Target, the pentapeptide repeat domain of Escherichia coli QnrB4: TFFNCDFSGADLSGTEFIGCQFYDRESQKGCNFSRANLKDAIFKSCDLSMADFRNINALGIEIRHCRAQGSDFRGASFMN

Starting antibody Fv: VH: QITLKESGPTLVKPTQTLTLTCTFSGFSLNVIGVAISWIRQPPGKALEWLASIDGQDFKDYNPSLKSRLTVTKDTSKNQVVLTMTNMDPVDTATYYCARDLDTRLDYWGQGTLVTVSS VL: DIQMTQSPSSLSTSVGDRVTITCRASQDIFDWLAWYQQKPGKAPKLLIYDADILQSGVASRFSGSGSGTDFTFTISSLQPEDVATYFCQQGLSEPYTFGQGTKLEIK

Co-folded model of the target and the binder:
Amino acid sequence: TFFNCDFSGADLSGTEFIGCQFYDRESQKGCNFSRANLKDAIFKSCDLSMADFRNINALGIEIRHCRAQGSDFRGASFMN
Amino acid sequence: QITLKESGPTLVKPTQTLTLTCTFSGFSLNVIGVAISWIRQPPGKALEWLASIDGQDFKDYNPSLKSRLTVTKDTSKNQVVLTMTNMDPVDTATYYCARDLDTRLDYWGQGTLVTVSS
Amino acid sequence: DIQMTQSPSSLSTSVGDRVTITCRASQDIFDWLAWYQQKPGKAPKLLIYDADILQSGVASRFSGSGSGTDFTFTISSLQPEDVATYFCQQGLSEPYTFGQGTKLEIK
């Protein structure tokens, strides 16, 4: 469980997040991944609601069975 | 008017391979977060999730059955195909396909009963 | 695997009564819980998702609550058409598992 976490600028390349809670329903705040390196990272069955994904390296990123309402991907770099 | 329909054999002999096709309409798999899942229900028993496939061709399988399952898709035909090898009488069940949004199954096919018997 | 245990396994009550069904997860699933209705010979129908959100087109007498490991499904006033089996399902971790079901009947 990762409430209100700040991963901005972090190197998370190749990291696998399964079943992780990145959204706090009480505070209505998501986690900050802005400018993170998420190359080849995997999010599966995660709550990514309201998360900040601005300007991430999204090359090869996999997001499956995730909640992503209100998430911001502006400036993200995807391979495809 | 989202619909899904399962098709394939209703009687299979032990050891044979089952192939079921899910034909769907009213939505596209080419939307992130949208998948098709296969679920089965033996008579009088709980539902069991089998496999999922999404528009990016990412696939998930129930670990207990993974060696026997293959799921594929043909998005141009709005079809998803489930293959299950080495069928056994215990695999007798109604097989469903369903639209899968973030692991919630909001639209289901009517199901097809597959009986495995000599 | 996350096991989902429903209670009661069957229930018989009168039209207009409040119905409560519970579902317990073997580990914390936060709010990744759905409720389905299944009538004989038919596919399941999604009623509630994310523990407490009513699916579009579903009657307002159905509701859900809970988080973590303990969840409750409620029908505020039982109607004749609500005779069915009800299942919970966790969507957090593979394999996605269902409860054994609660058969609801009218006296």
């Amino acid at each position: 469980t990762f409430f209100n976490c700040d991963f901005s600028g972090a190197d998370l390349s190749g990291t696998e997040f399964i079943g992780c809670q990145f959204y706090d329903r009480e505070s209505q705040k998501g986690c900050n991944f802005s400018r993170a390196n998420l190359k080849d990272a995997i999010f599966k069955s995660c709550d990514l609601s309201m998360a900040d994904f601005r300007n991430i390296n999204a090359l090869g990123i996999e997001i499956r069975h995730c909640r992503a309402q209100g998430s911001d991907f502006r400036g993200a770099s995807f391979m495809n | 008017q989202i619909t899904l329909k399962e098709s394939g054999p209703t009687l299979v002999k032990p050891t044979q391979t089952l192939t079921l096709t899910c034909t769907f309409s009213g939505f596209s798999l080419n939307v992130i977060g949208v998948a098709i899942s296969w679920i089965r229900q033996p008579p009088g028993k709980a539902l069991e999730w089998l496999a999922s496939i999404d528009g990016q061709d990412f696939k998930d399988y129930n670990p207990s059955l993974k060696s026997r399952l293959t799921v594929t898709k043909d998005t141009s035909k709005n079809q998803v195909v489930l293959t299950m090898t080495n069928m056994d009488p215990v695999d007798t069940a109604t097989y469903y396909c369903a639209r899968d949004l973030d692991t919630r199954l909001d639209y289901w096919g009517q199901g097809t009963l597959v009986t495995v018997s000599s | 695997d996350i096991q989902m245990t429903q209670s009661p396994s069957s229930l018989s009550t009168s039209v207009g009564d409040r119905v409560t069904i519970t579902c317990r997860a073997s580990q914390d699933i936060f709010d990744w819980l759905a409720w389905y209705q299944q009538k004989p010979g038919k596919a399941p129908k999604l009623l509630i998702y994310d523990a407490d959100i009513l699916q579009s087109g579903v009657a307002s007498r159905f509701s859900g609550s809970g988080s973590g490991t303990d969840f409750t499904f409620t029908i505020s006033s039982l109607q004749p058409e609500d005779v069915a089996t009800y299942f919970c399902q966790q969507g957090l971790s593979e394999p996605y598992t269902f409860g054994q079901g609660t058969k609801l009947e009218i006296k």

The site lay across strands and loops of the target, centred on the stretch from Ile61 to Gln69. It combined basic side chains (Arg25, Lys44, Arg64, Arg67) with acidic ones (Asp47, Glu62), polar ones such as Gln21 and His65, and hydrophobic ones such as Ile63 and Phe73. Binder residues are marked HC (heavy chain) or LC (light chain), unmarked residues belong to the target, and numbering is sequential along each chain. All structures and effects on binding described here were computed, not measured. Each round was compared with its parent, the best design up to that point.

Round 1 introduced LC Phe30Tyr in CDR-L1. The starting Fv could not be placed reliably on the target, so the phenylalanine had no assignable contacts. Predicted affinity was essentially unchanged, and the substitution was not kept. The tyrosine did settle against Gln21, but that contact alone brought no evident advantage.

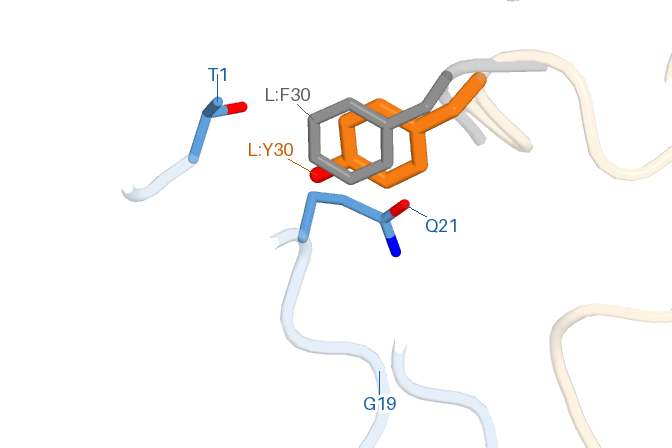
LC Phe30Tyr near Thr1, Gly19 and Gln21, with the old side chain in gray, the new one in orange and target residues in blue. These views use one predicted model apiece and draw its polar contacts as dashes; the discussion ignores those that don't recur across predictions.

Round 2 tested LC Asp31Asn at the next position, whose contacts were equally undefined. The variant was a poorer predicted binder and was discarded. Its placement also remained uncertain, so the cost of removing the negative charge could not be traced to any interaction.

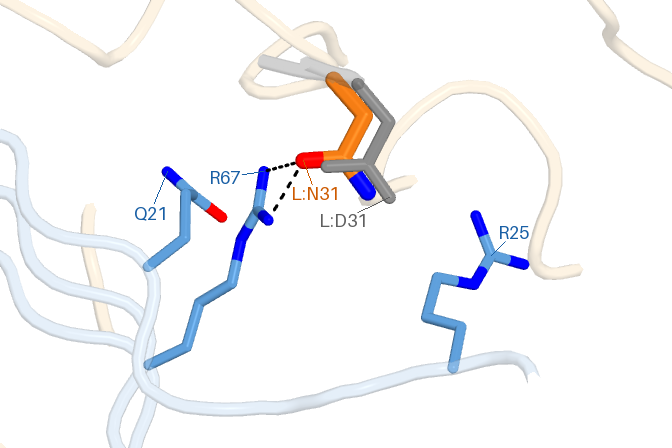
LC Asp31Asn with target Gln21, Arg25 and Arg67.

Round 3 combined LC Phe30Tyr + LC Pro95Val, the latter in CDR-L3, again with no known contacts for the original residues. Predicted affinity increased greatly, and this design became the parent. LC Tyr30 rested against Gln21, while LC Val95 made no persistent contact with the target. Because the tyrosine alone had been neutral, the valine made the difference, at least in its company. Replacing a rigid proline may have let CDR-L3 adopt a shape better suited to the site.

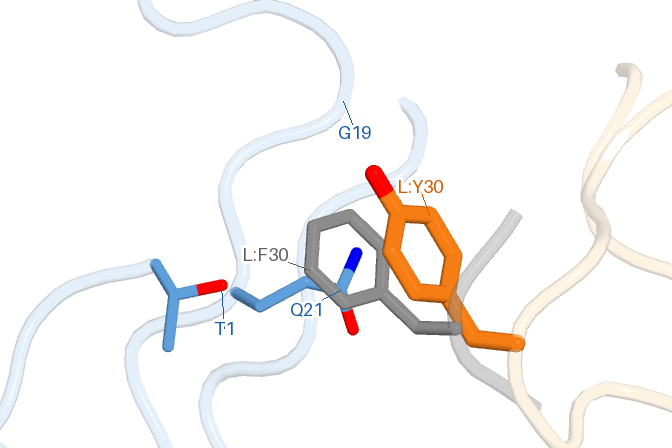
LC Phe30Tyr with target Thr1, Gly19 and Gln21.

In round 4, HC Ile36Val shortened a CDR-H1 residue that had no lasting contact with the target. Predicted binding stayed about the same, and the parent was retained. The valine made no such contact either. Elsewhere, HC Gln56 gained a hydrogen bond to the Ile63 backbone, and LC Asp31 packed against Arg25 but also approached the like-charged Asp47, changes that may have offset one another.

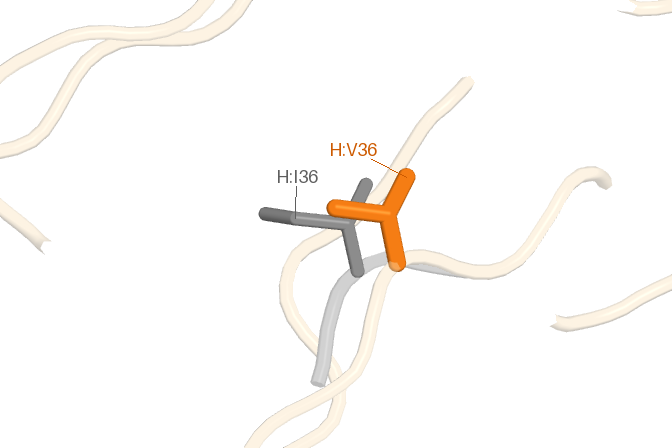
HC Ile36Val, with no target residue near enough to be drawn.

Round 5 replaced the ring lying against Gln21 through LC Tyr30Leu. There was little change in predicted affinity, and the tyrosine stayed. The leucine only grazed Gln21, suggesting that close aromatic packing at this position was dispensable in this parent.

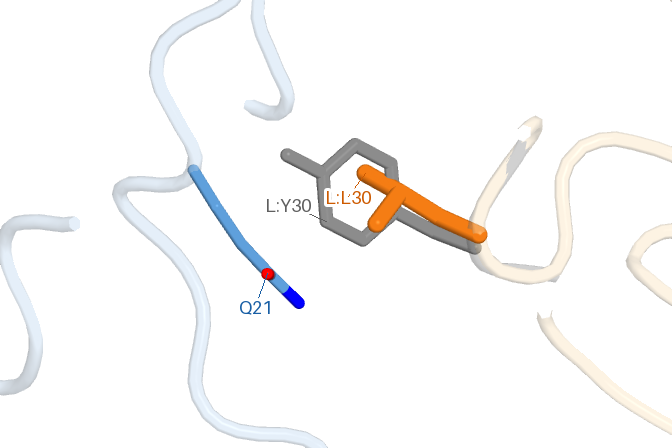
LC Tyr30Leu beside target Gln21.

Round 6 made HC Asp102Glu in CDR-H3, where the aspartate lay against Arg67 and hydrogen-bonded to the Ala68 backbone. The substitution was predicted to weaken binding and was dropped. The glutamate packed against Arg67, Ala68 and Gln69 and bonded to the backbone of the latter two. LC Trp32 gained contact with Gln21 and LC Tyr96 a hydrogen bond to His65, but LC Glu94 lost its salt bridge to Lys44. The extra methylene may have shifted the interface at a cost that the added contacts did not repay.

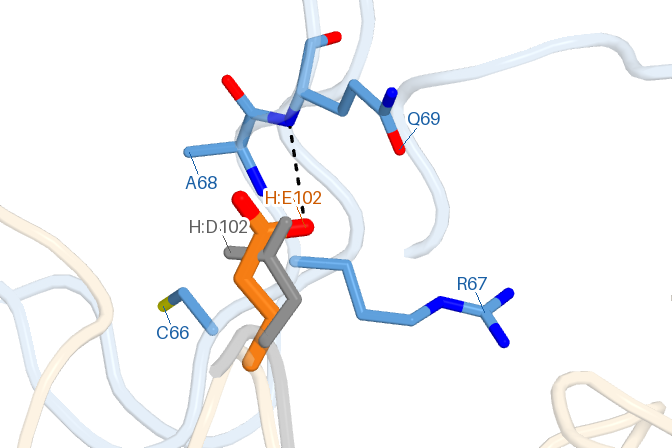
HC Asp102Glu with target Cys66, Arg67, Ala68 and Gln69.

Round 7 paired LC Tyr30Ile + LC Asp31Asn. The tyrosine had contacted Gln21, and the aspartate had formed salt bridges with Arg25 and Arg67. The variant was a comparable predicted binder and did not replace the parent. The isoleucine kept the Gln21 contact, and the asparagine hydrogen-bonded to Arg67 through both side chain and backbone, although LC Asp50 no longer packed against that arginine. Neutral hydrogen bonds may have compensated for the lost charge pairs in this setting.

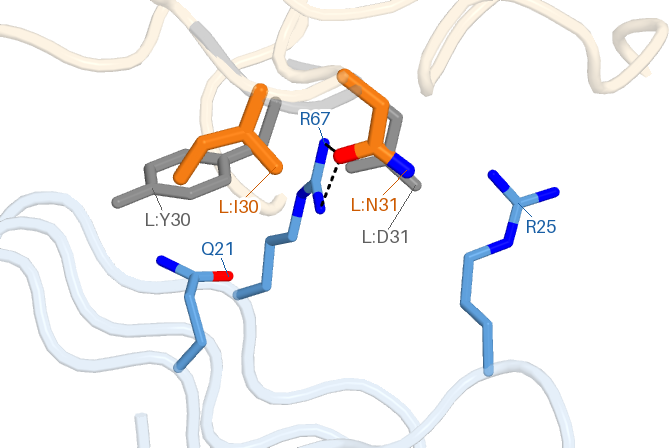
LC Tyr30Ile + LC Asp31Asn with target Gln21, Arg25 and Arg67.

Round 8 altered both chains with HC Asp102Asn + LC Tyr96Leu. The aspartate had engaged Arg67 and the Ala68 backbone, and the CDR-L3 tyrosine had leaned on His65. Predicted affinity decreased, and neither substitution was kept. The asparagine preserved the backbone bond but not the Arg67 packing, and the leucine scarcely reached His65. LC Asp50 and LC Glu94 lost packing against Arg67 and His65, respectively, and LC Asp31 neared Asp47, though HC Gln56 gained a bond to the Ile63 backbone. Loss of an acid beside Arg67 was a plausible cause, but the two substitutions were not separated.

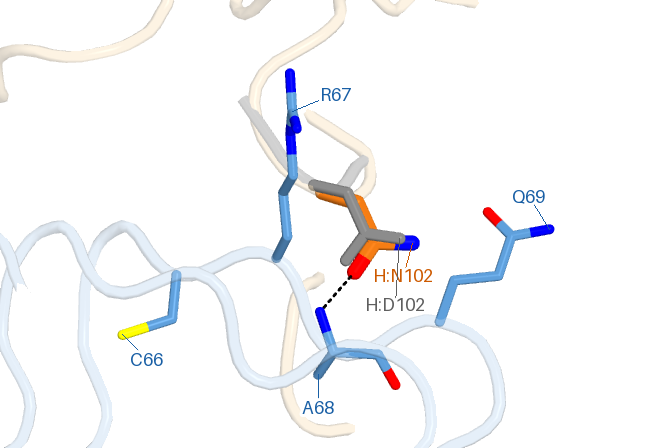
HC Asp102Asn with target Cys66, Arg67, Ala68 and Gln69.

In round 9, LC Tyr96Thr exchanged the ring against His65 for a small, branched, polar side chain. This was predicted to strengthen binding, and the variant became the parent. The threonine made only marginal contact with His65, while HC Gln56 gained a hydrogen bond to the Ile63 backbone. Less bulk may have allowed the Fv to seat better. The new bond was unlikely to be the whole explanation, having also appeared in rounds 4 and 8 without a net gain.

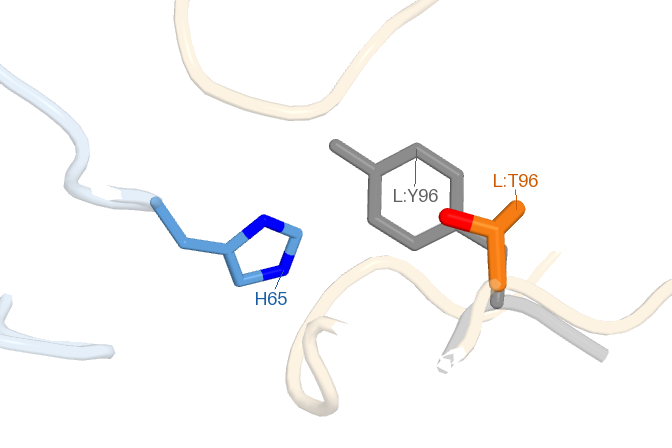
LC Tyr96Thr beside target His65.

Round 10 introduced HC Thr103Phe + LC Asp52Glu. The CDR-H3 threonine had packed against His65, and the CDR-L2 aspartate had formed a salt bridge with Arg25. The result was a far poorer predicted binder, and the parent stood. The Fv no longer had a well-defined position on the target. The phenyl ring might have crowded His65, or the longer acid might have disturbed the Arg25 pairing, but neither was tested alone.

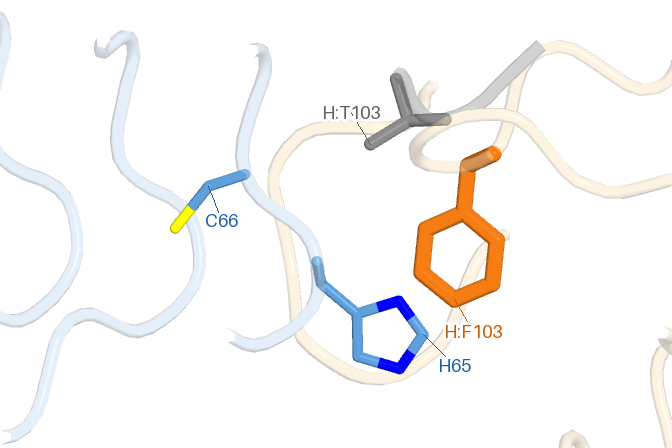
HC Thr103Phe with target His65 and Cys66.

Round 11 applied LC Tyr30Ile + LC Asp31Asn to the parent that now carried LC Thr96. Here the tyrosine touched Gln21, and the aspartate paired with Arg25 and Arg67 while its backbone also bonded to Arg67. Predicted affinity decreased, and the pair was rejected. The asparagine again hydrogen-bonded to Arg67, but the isoleucine only brushed Gln21. LC Trp32 lost its hydrogen bond to Gln21, and LC Asp50 and LC Glu94 lost packing, although HC Ile32 reached Phe78. The contrast with round 7 suggested that tolerance of these CDR-L1 substitutions depended on the residue at LC position 96.

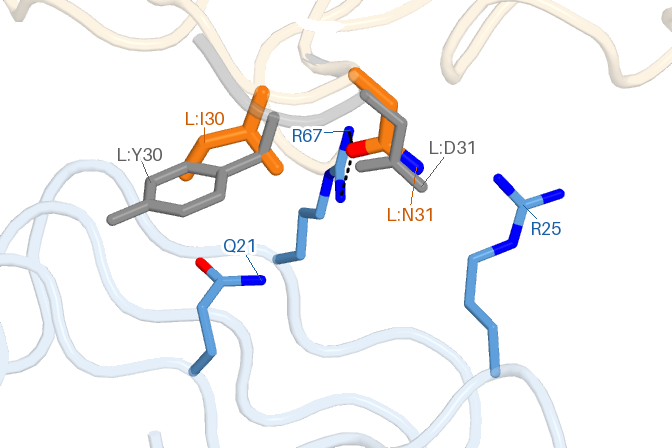
LC Tyr30Ile + LC Asp31Asn near target Gln21, Arg25 and Arg67.

In round 12, HC Phe58Tyr added a hydroxyl to the CDR-H2 ring that lay against Glu62 and Arg64. Predicted affinity held level, so the phenylalanine remained. The tyrosine kept both contacts and added a hydrogen bond to Glu62. That gain was perhaps cancelled by the loss of HC Ile32 packing against Phe73 and of the bond from HC Gln56 to the Ile63 backbone.

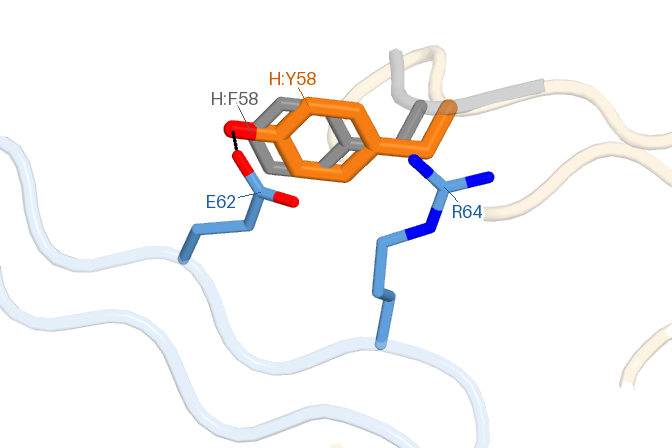
HC Phe58Tyr with target Glu62 and Arg64.

Round 13 tested HC Asp102Met. In this parent, the aspartate packed against Arg67 and Ala68 and hydrogen-bonded to the backbone of Ala68 and Gln69. The substitution was predicted to weaken binding severely and was not carried forward. The methionine lay against His65 and Cys66 instead, bonding to His65 through its backbone. HC Arg104 came close to the like-charged Arg67, and HC Thr103, LC Tyr30 and LC Asp31 each lost a contact, while LC Tyr49 and LC Ile53 met Arg67 and Arg25. A hydrophobic side chain could not reproduce the carboxylate's hydrogen bonds, which had probably anchored CDR-H3.

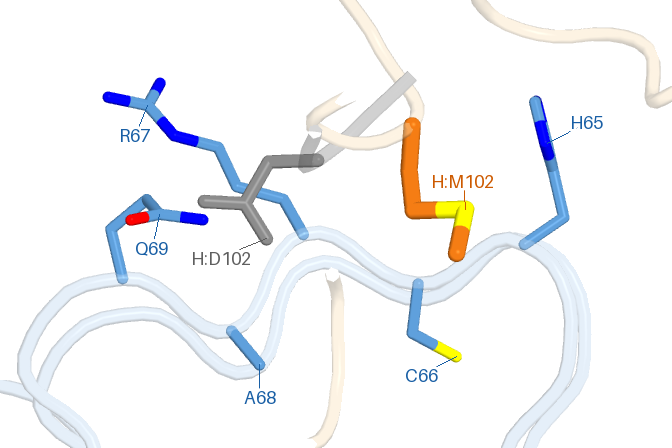
HC Asp102Met with target His65, Cys66, Arg67, Ala68 and Gln69.

In round 14, HC Leu105Phe enlarged a CDR-H3 residue that made no consistent target contact. The variant was a poorer predicted binder and was set aside. The phenylalanine did not engage the target either, yet HC Gln56 lost its bond to Ile63 and LC Trp32 its packing against Ser45, while the LC Glu94 backbone gained a bond to His65. The effect was presumably indirect, through altered packing within the Fv.

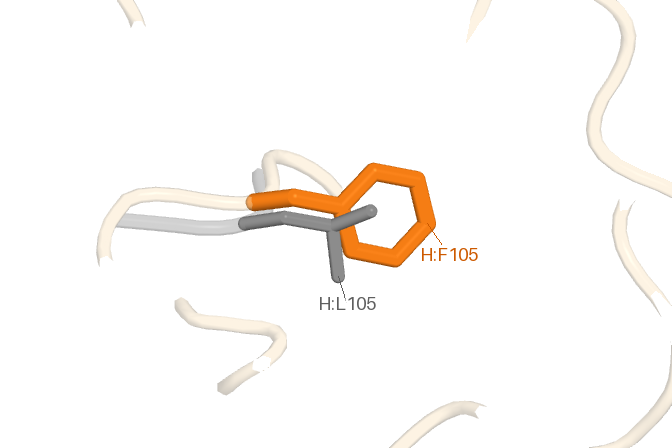
HC Leu105Phe, with no target residue within drawing distance.

Round 15 made HC Ile32Met in CDR-H1, where the isoleucine touched Ile63 and Phe73. A decrease in predicted affinity followed, and the isoleucine was retained. The methionine contacted only Ile63. Hydrogen bonds from HC Gln56 to the Ile61 and Ile63 backbone and from the HC Lys59 backbone to Arg64 disappeared, though the LC Glu94 backbone gained one to His65. The branched isoleucine likely fitted this hydrophobic patch better than a flexible chain did.

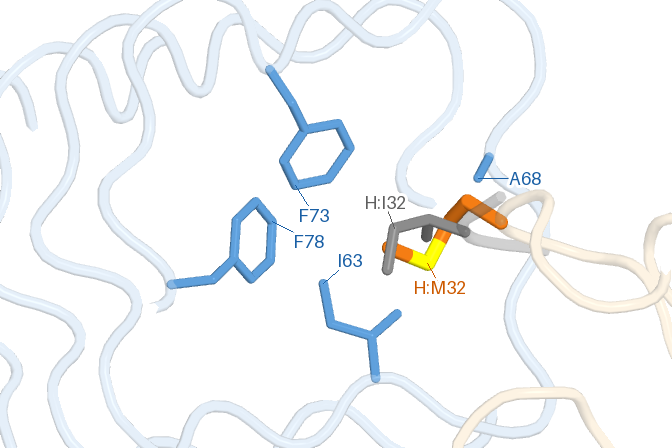
HC Ile32Met with target Ile63, Ala68, Phe73 and Phe78.

In round 16, HC Asp60Tyr replaced a CDR-H2 aspartate that formed a salt bridge with Arg64. Predicted affinity increased, and the substitution was carried forward. The tyrosine packed against Arg64, while the HC Lys59 backbone bond to that arginine and the LC Glu94 salt bridge to Lys44 were lost. Aromatic rings pack favorably against arginine, and here that may have been worth more than a charge pair competing with water.

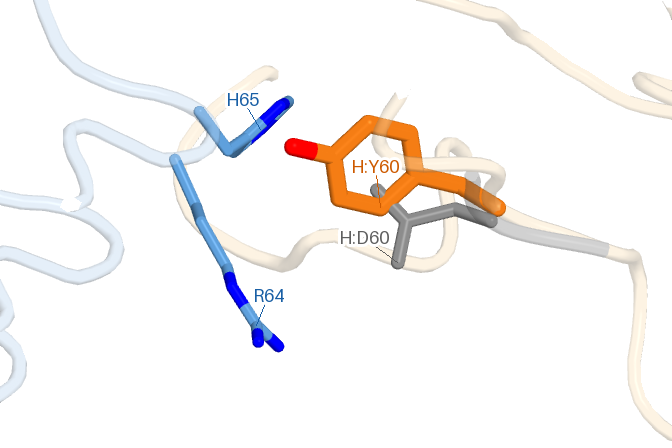
HC Asp60Tyr with target Arg64 and His65.

Round 17 applied HC Asp102Glu to the new parent, whose aspartate touched Arg67, Ala68 and Gln69 and bonded to the Ala68 backbone. It was predicted to weaken binding, as in round 6, and was not adopted. The glutamate kept those contacts and added a bond to the Gln69 backbone, while LC Trp32 reached Cys66 and LC Glu94 paired with Arg64. However, HC Ile32 left Phe73, and the LC Asp31 backbone lost its bond to Arg67. Again, the longer acid seemed to be accommodated at the expense of contacts elsewhere.

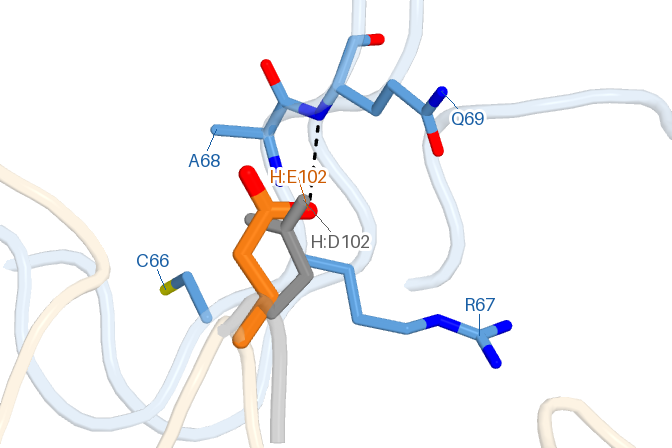
HC Asp102Glu near target Cys66, Arg67, Ala68 and Gln69.

The best design overall came from round 16 and was a far better predicted binder than the starting Fv, with a confidently modelled interface. It carried HC Asp60Tyr + LC Phe30Tyr + LC Pro95Val + LC Tyr96Thr.

Its sequence was: VH: QITLKESGPTLVKPTQTLTLTCTFSGFSLNVIGVAISWIRQPPGKALEWLASIDGQDFKYYNPSLKSRLTVTKDTSKNQVVLTMTNMDPVDTATYYCARDLDTRLDYWGQGTLVTVSS VL: DIQMTQSPSSLSTSVGDRVTITCRASQDIYDWLAWYQQKPGKAPKLLIYDADILQSGVASRFSGSGSGTDFTFTISSLQPEDVATYFCQQGLSEVTTFGQGTKLEIK

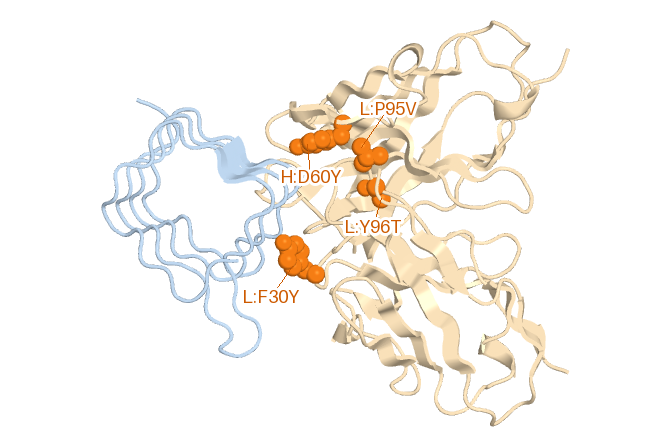
The whole final complex, with the target in pale blue, the binder in pale orange and side chains that differ from the start as orange spheres.

Taken together, the predictions favored short acidic side chains around Arg25 and Arg67. The clearest case was HC Asp102, which also bonded to the target backbone, while LC Asp31, LC Asp50 and LC Asp52 supplied salt bridges. Arg64 was better served by aromatic packing, from HC Tyr60 alongside phenylalanine or tyrosine at HC position 58. The patch at Ile63 and Phe73 suited the branched HC Ile32, with HC Gln56 bonding to the nearby target backbone. LC Trp32, never varied, contacted Gln21, Ser45 to Asp47, and Arg67. His65 was met by HC Thr103 and CDR-L3, where valine at LC position 95 and threonine at LC position 96 were favored despite little or no direct contact. LC position 30 was more permissive, accepting leucine in place of tyrosine.

The predictions argued against lengthening HC Asp102 or making it hydrophobic, and against methionine at HC position 32 or phenylalanine at HC position 105. They also disfavored HC Thr103Phe + LC Asp52Glu as a pair, and designs that removed the charge of LC Asp31 were neutral at best.